# Swaps in a minibinder against a bacterial DNA polymerase

A leucine on a loop of the target, a bacterial DNA-directed DNA polymerase, lay amid aromatic and aliphatic side chains from the starting design, a helical minibinder of 85 residues. All structures and binding outcomes here were computed predictions, and none was measured.

Target sequence: MIERCNGDIWFQRERVSHRAFFRTMLPAAEAPKDLPRAIVAAPEGERPEFYDFDIFLWSAVSHELDDRLLTELSYTIFDTETTGLQPSEGDEIIQIGATRIVNRRLLRQECFDQLVDPRRSLSPQSVAIHGITPELLVGQPYIDAVLPKFHAFCADTVLVGHNAAFDMRFLQMKEKQTGLRFEQALLDTLLLSAVLHPNQTTHRLEAIAERLGVSVFGRHTALGDAIVTGEVFLKMLPLLAEMGIKTLRQAREASQRTYHARLKY

Starting binder: MEVWDRYDELYKKSKPALLEFLRKHKDELDPESDDVEEHEEAMRAFGEEYKDEHPDYQELVDFALFWFSDSNIRLFMKELFAEIE

That leucine, target Leu85, met the binder's fourth helix and the loop before it. Each variant was built on the template, the best design so far, and compared with it.

## Variant 1: Ala64Phe

Ala64Phe left predicted affinity about the same and was not kept. Neither side chain at this third-helix position held a lasting contact with the target. The binder shifted, and its Glu41 lost a salt bridge to target Arg23.

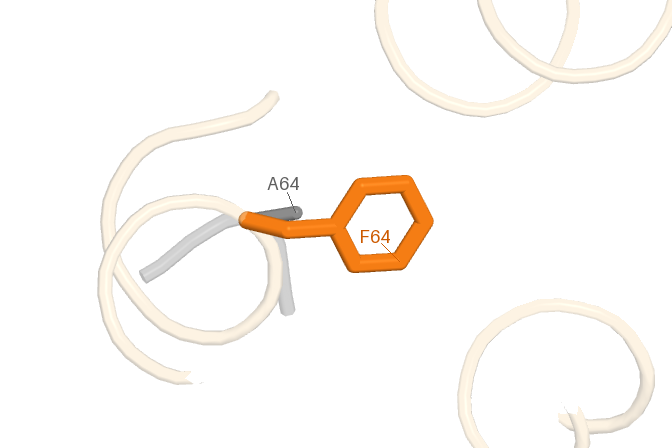
Ala64Phe is shown with the old side chain gray and the new one orange; target residues, blue in close-ups, were too distant to draw here. Each close-up shows one of several predicted models, with close polar atoms joined by dashes; the text goes by what most predictions agree on, which may be fewer bonds.

## Variant 2: Tyr7Val

Tyr7Val came out level in the prediction, so the template stood. Neither residue at this first-helix position engaged the target consistently, though a shift brought binder Phe63 against target Phe166.

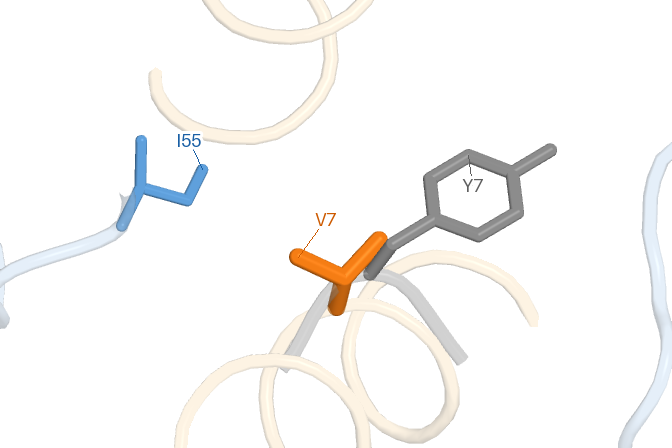
Tyr7Val is shown near target Ile55, with the old binder laid onto the new pose.

## Variant 3: Phe66Glu

Phe66Glu was predicted to destabilize the complex and was dropped. From the third helix, the phenylalanine had rested against target Leu190, Leu191 and Arg262. The glutamate could not be placed reliably, so its contacts were uncertain, but a charged group probably suited those leucines poorly.

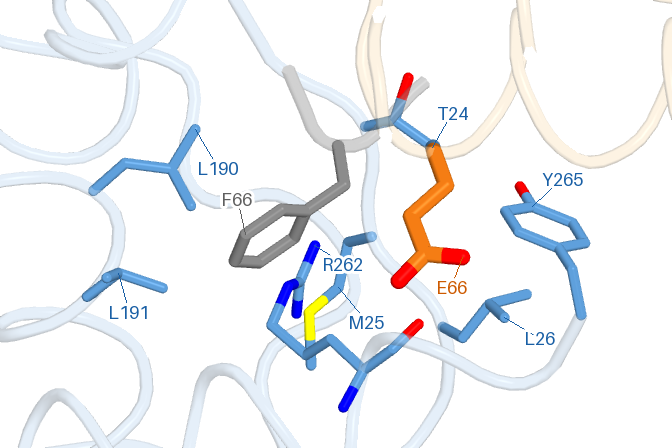
Phe66Glu is shown with target residues including Leu190, Leu191 and Arg262.

## Variant 4: Pro55Glu and Asn72Gln

With Pro55Glu and Asn72Gln together, predicted affinity was higher, and this variant became the template. Position 55, in the third helix, had no regular target partner before or after. In the fourth helix, Asn72 had touched target Leu85 and Phe166, whereas glutamine kept Leu85 and hydrogen-bonded to target Asn163. Its extra methylene may have brought the amide within reach.

As the binder shifted, its Phe66 gained target Ala194 and His203, and its Trp67 gained target Leu191, while binder Leu29, Val36 and Glu37 lost contacts. Neither swap was tried alone, so the gain belonged to the pair.

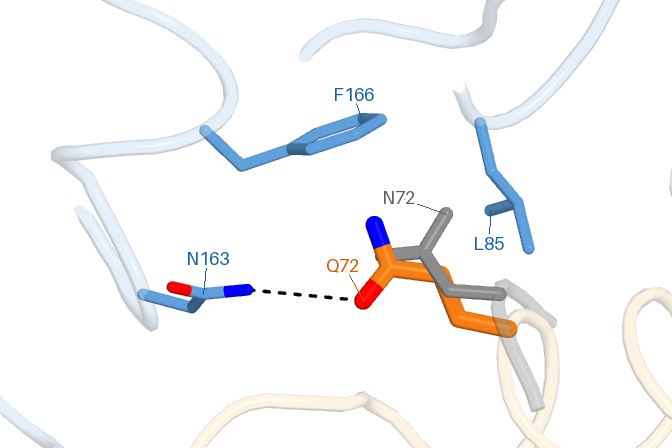
Asn72Gln is shown with target Leu85, Asn163 and Phe166.

## Variant 5: His54Asn

His54Asn made no appreciable difference to the prediction and was set aside. Neither residue in this binder loop formed a persistent contact with the target.

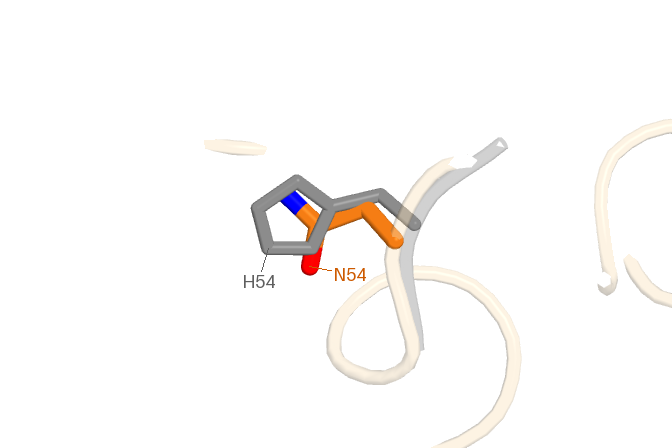
His54Asn is shown with no target residue close enough to draw.

## Variant 6: Asp35Arg and Val36His

Asp35Arg with Val36His roughly tied the template in the prediction, and neither was retained. Loop position 35 lacked a stable partner with either charge, and position 36, in the second helix, only grazed target Arg204 in both forms. Binder Leu65 gained a backbone hydrogen bond to that arginine, while binder Phe66 lost target Ala194.

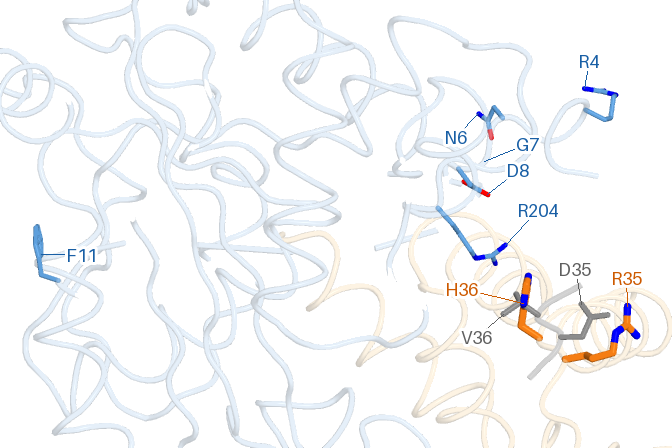
Asp35Arg and Val36His are shown with target residues including Asp8, Phe11 and Arg204.

## Variant 7: Trp4Phe

Trp4Phe lowered predicted affinity, so the tryptophan stayed. Both rings reached from the first helix to target Ala165, Phe166 and Arg169, so the contacts alone did not explain the loss. The pose moved, and the larger indole may have covered this surface more fully.

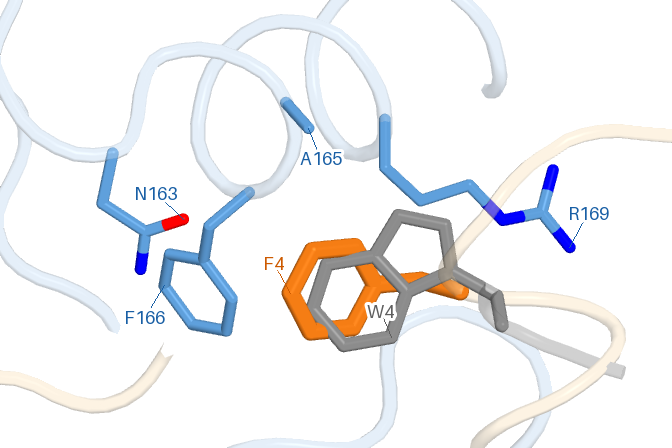
Trp4Phe is shown with target Asn163, Ala165, Phe166 and Arg169.

## Variant 8: Asp34Met and Phe68Tyr

After Asp34Met and Phe68Tyr, both in binder loops, predicted affinity was essentially unchanged, and the template remained. Methionine reached target His18, where aspartate had held no regular contact. Tyrosine preserved the phenylalanine's contact with target Leu85, adding target Phe166 and a backbone hydrogen bond to target Asn163.

Elsewhere, binder Tyr7 gained target Gln86 and Phe166, but binder Phe66 lost target Ala194 and His203. Gains and losses in the shifted pose may have cancelled.

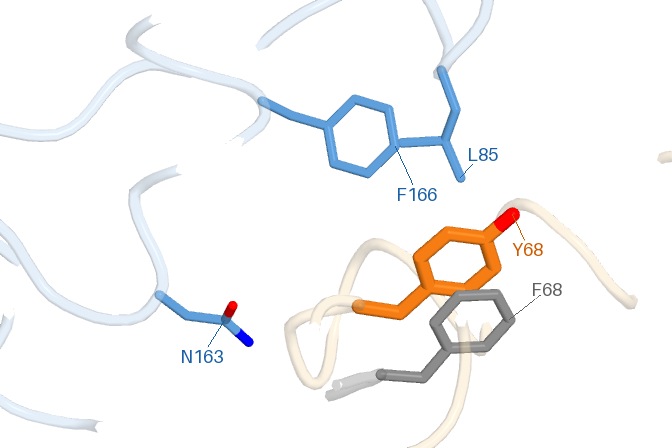
Phe68Tyr is shown with target Leu85, Asn163 and Phe166.

## Variant 9: Ala64Phe

Ala64Phe, now on the template carrying Glu55 and Gln72, came out ahead in the prediction and was carried forward. Position 64 still had no lasting target contact, but the binder shifted and its Trp4 settled against target Asn163. The effect was probably indirect. Since the same swap had been neutral in variant 1, it appeared to depend on the swaps adopted in between.

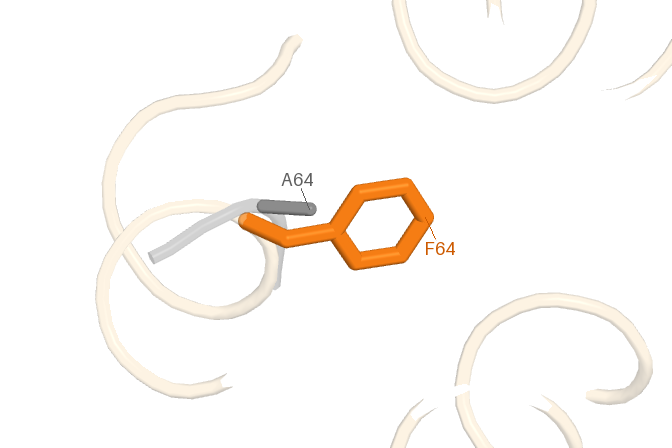
Ala64Phe is shown without target residues, none being near enough to draw.

## Variant 10: Glu2Thr and Trp4Phe

Combining Glu2Thr and Trp4Phe was predicted to destabilize the complex, and both were discarded. Near the binder's amino terminus, glutamate had brushed target Phe50, Ile55 and Tyr259; threonine brushed Arg169, Gln172 and Tyr259. Binder Phe4 still lay against target Asn163, Ala165 and Phe166, but lacked the tryptophan's hydrogen bond to Asn163. Binder Asp8 also lost its salt bridge to target Arg169. The result agreed with variant 7, although Glu2Thr could have contributed.

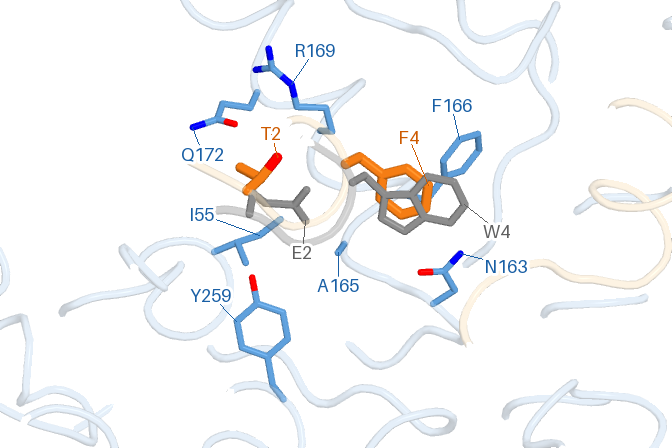
Trp4Phe and Glu2Thr are shown with target residues including Asn163, Phe166, Arg169 and Tyr259.

## Variant 11: Lys78Thr

Lys78Thr came out behind in the prediction and was not adopted. From the fourth helix, lysine had stretched along target Gln125, Ala128 and Ile129, whereas threonine reached only Gln125. Lysine's long hydrocarbon stem probably supplied useful nonpolar contact, which a new hydrogen bond from binder Glu79 to target Ser123 apparently did not replace.

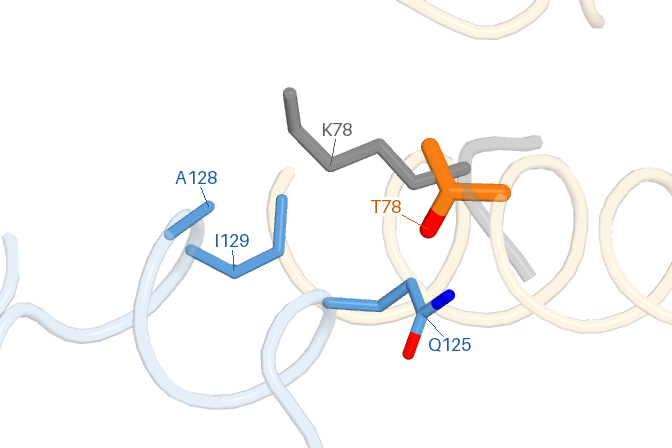
Lys78Thr is shown with target Gln125, Ala128 and Ile129.

## Variant 12: Glu40Tyr and Lys78Ser

Predicted affinity was lower with Glu40Tyr and Lys78Ser, leaving the template in place. In the second helix, tyrosine traded the glutamate's salt bridge to target Arg204 for a hydrogen bond and packing against it. Serine, like threonine, kept target Gln125 but lost Ala128 and Ile129. Shortening position 78 was again a plausible cause, though the lost charge pair could also have mattered.

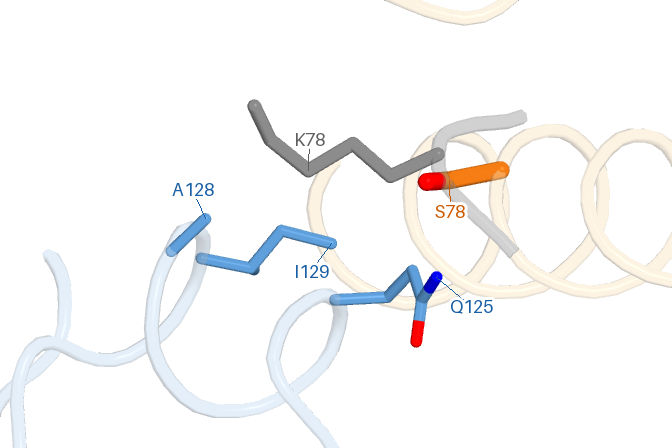
Lys78Ser is shown with target Gln125, Ala128 and Ile129.

## Variant 13: Tyr7Phe

Tyr7Phe was predicted to stabilize the complex and entered the template. Tyrosine had only skimmed target Leu85, while phenylalanine sat against both Leu85 and Gln86. Binder Asp8 also gained a hydrogen bond to that glutamine. Removing the hydroxyl may have let the ring settle closer to the loop; valine, neutral on an earlier template, may have been too short to reach it.

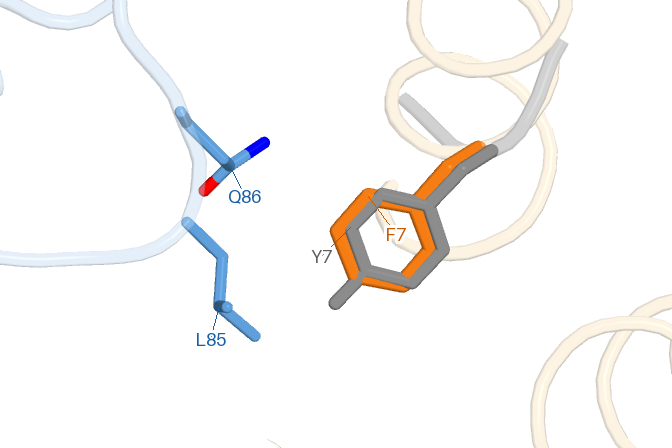
Tyr7Phe is shown with target Leu85 and Gln86.

## Variant 14: Val3Thr and Asp70Thr

Val3Thr with Asp70Thr left the prediction about even, and neither was kept. In the first helix, Thr3 still hydrogen-bonded to target Tyr259 but gave up valine's packing against Tyr259 and Leu263. In the fourth, Thr70 replaced a like-charge approach to target Glu206 with a hydrogen bond, at the cost of a salt bridge to target Arg204. Binder Glu59 and Trp67 also lost contacts. Relief of repulsion may have balanced these losses.

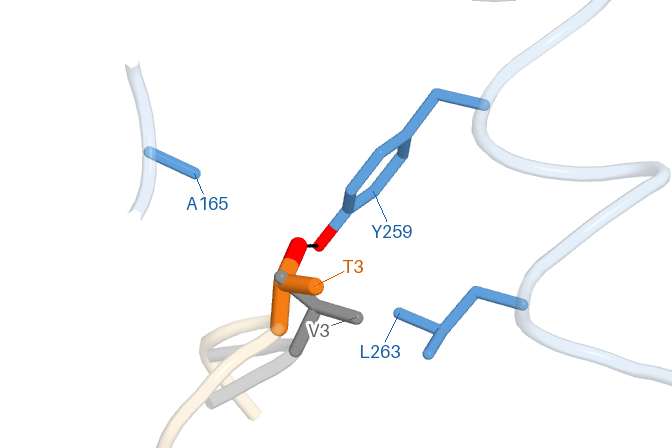
Val3Thr is shown with target Ala165, Tyr259 and Leu263.

## Variant 15: Phe68Met

With Phe68Met, predicted affinity held about steady, and the template was retained. The ring had leaned on target Leu85, whereas methionine made only glancing contact with Leu85 and Arg204. Together with variant 8, this suggested a tolerant loop position.

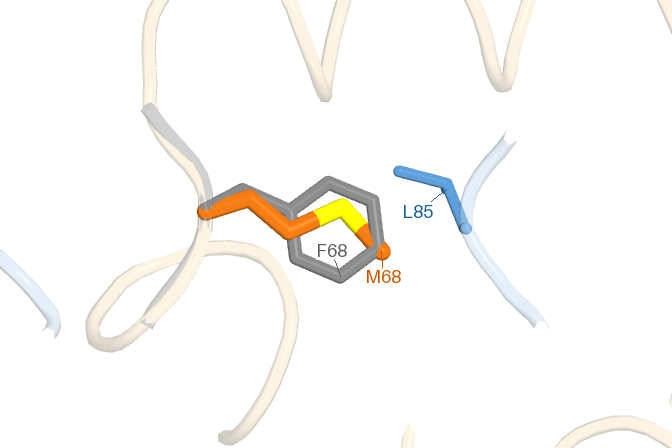
Phe68Met is shown with target Leu85.

## The final design

Variant 13 was the best overall, carrying Tyr7Phe, Pro55Glu, Ala64Phe and Asn72Gln. It came out far ahead of the start in the prediction, with a confidently modelled interface.

Final binder: MEVWDRFDELYKKSKPALLEFLRKHKDELDPESDDVEEHEEAMRAFGEEYKDEHEDYQELVDFFLFWFSDSQIRLFMKELFAEIE

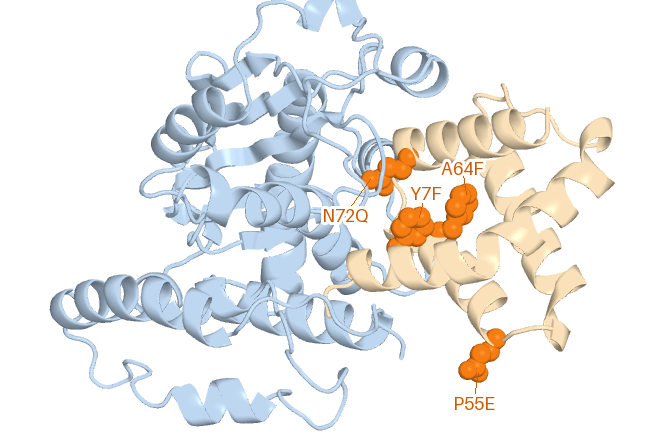
The whole final complex is shown with the target pale blue, the binder pale orange and side chains that differ from the start as orange spheres.

## What this target wants from a binder

The predictions favored aromatic binder residues on nonpolar target patches: Trp4 against Ala165 and Phe166, Phe7 against Leu85, and Phe66 against Leu190 and Leu191. Binder Trp67 shared that last patch but was never varied. A long side chain at binder position 78 was preferred along target Gln125 and Ile129.

Binder Trp4 and Gln72 hydrogen-bonded to target Asn163, although Gln72 was tested only alongside Glu55. Binder Phe64 helped in that background, apparently indirectly. Acidic binder residues paired with target Arg169, Arg204 and Lys264, but their separate value was not established.

The predictions disfavored glutamate at binder position 66, phenylalanine at 4 and short polar residues at 78. Swaps in binder loops at 34, 35, 54 and 68 brought no predicted gain in the combinations tried.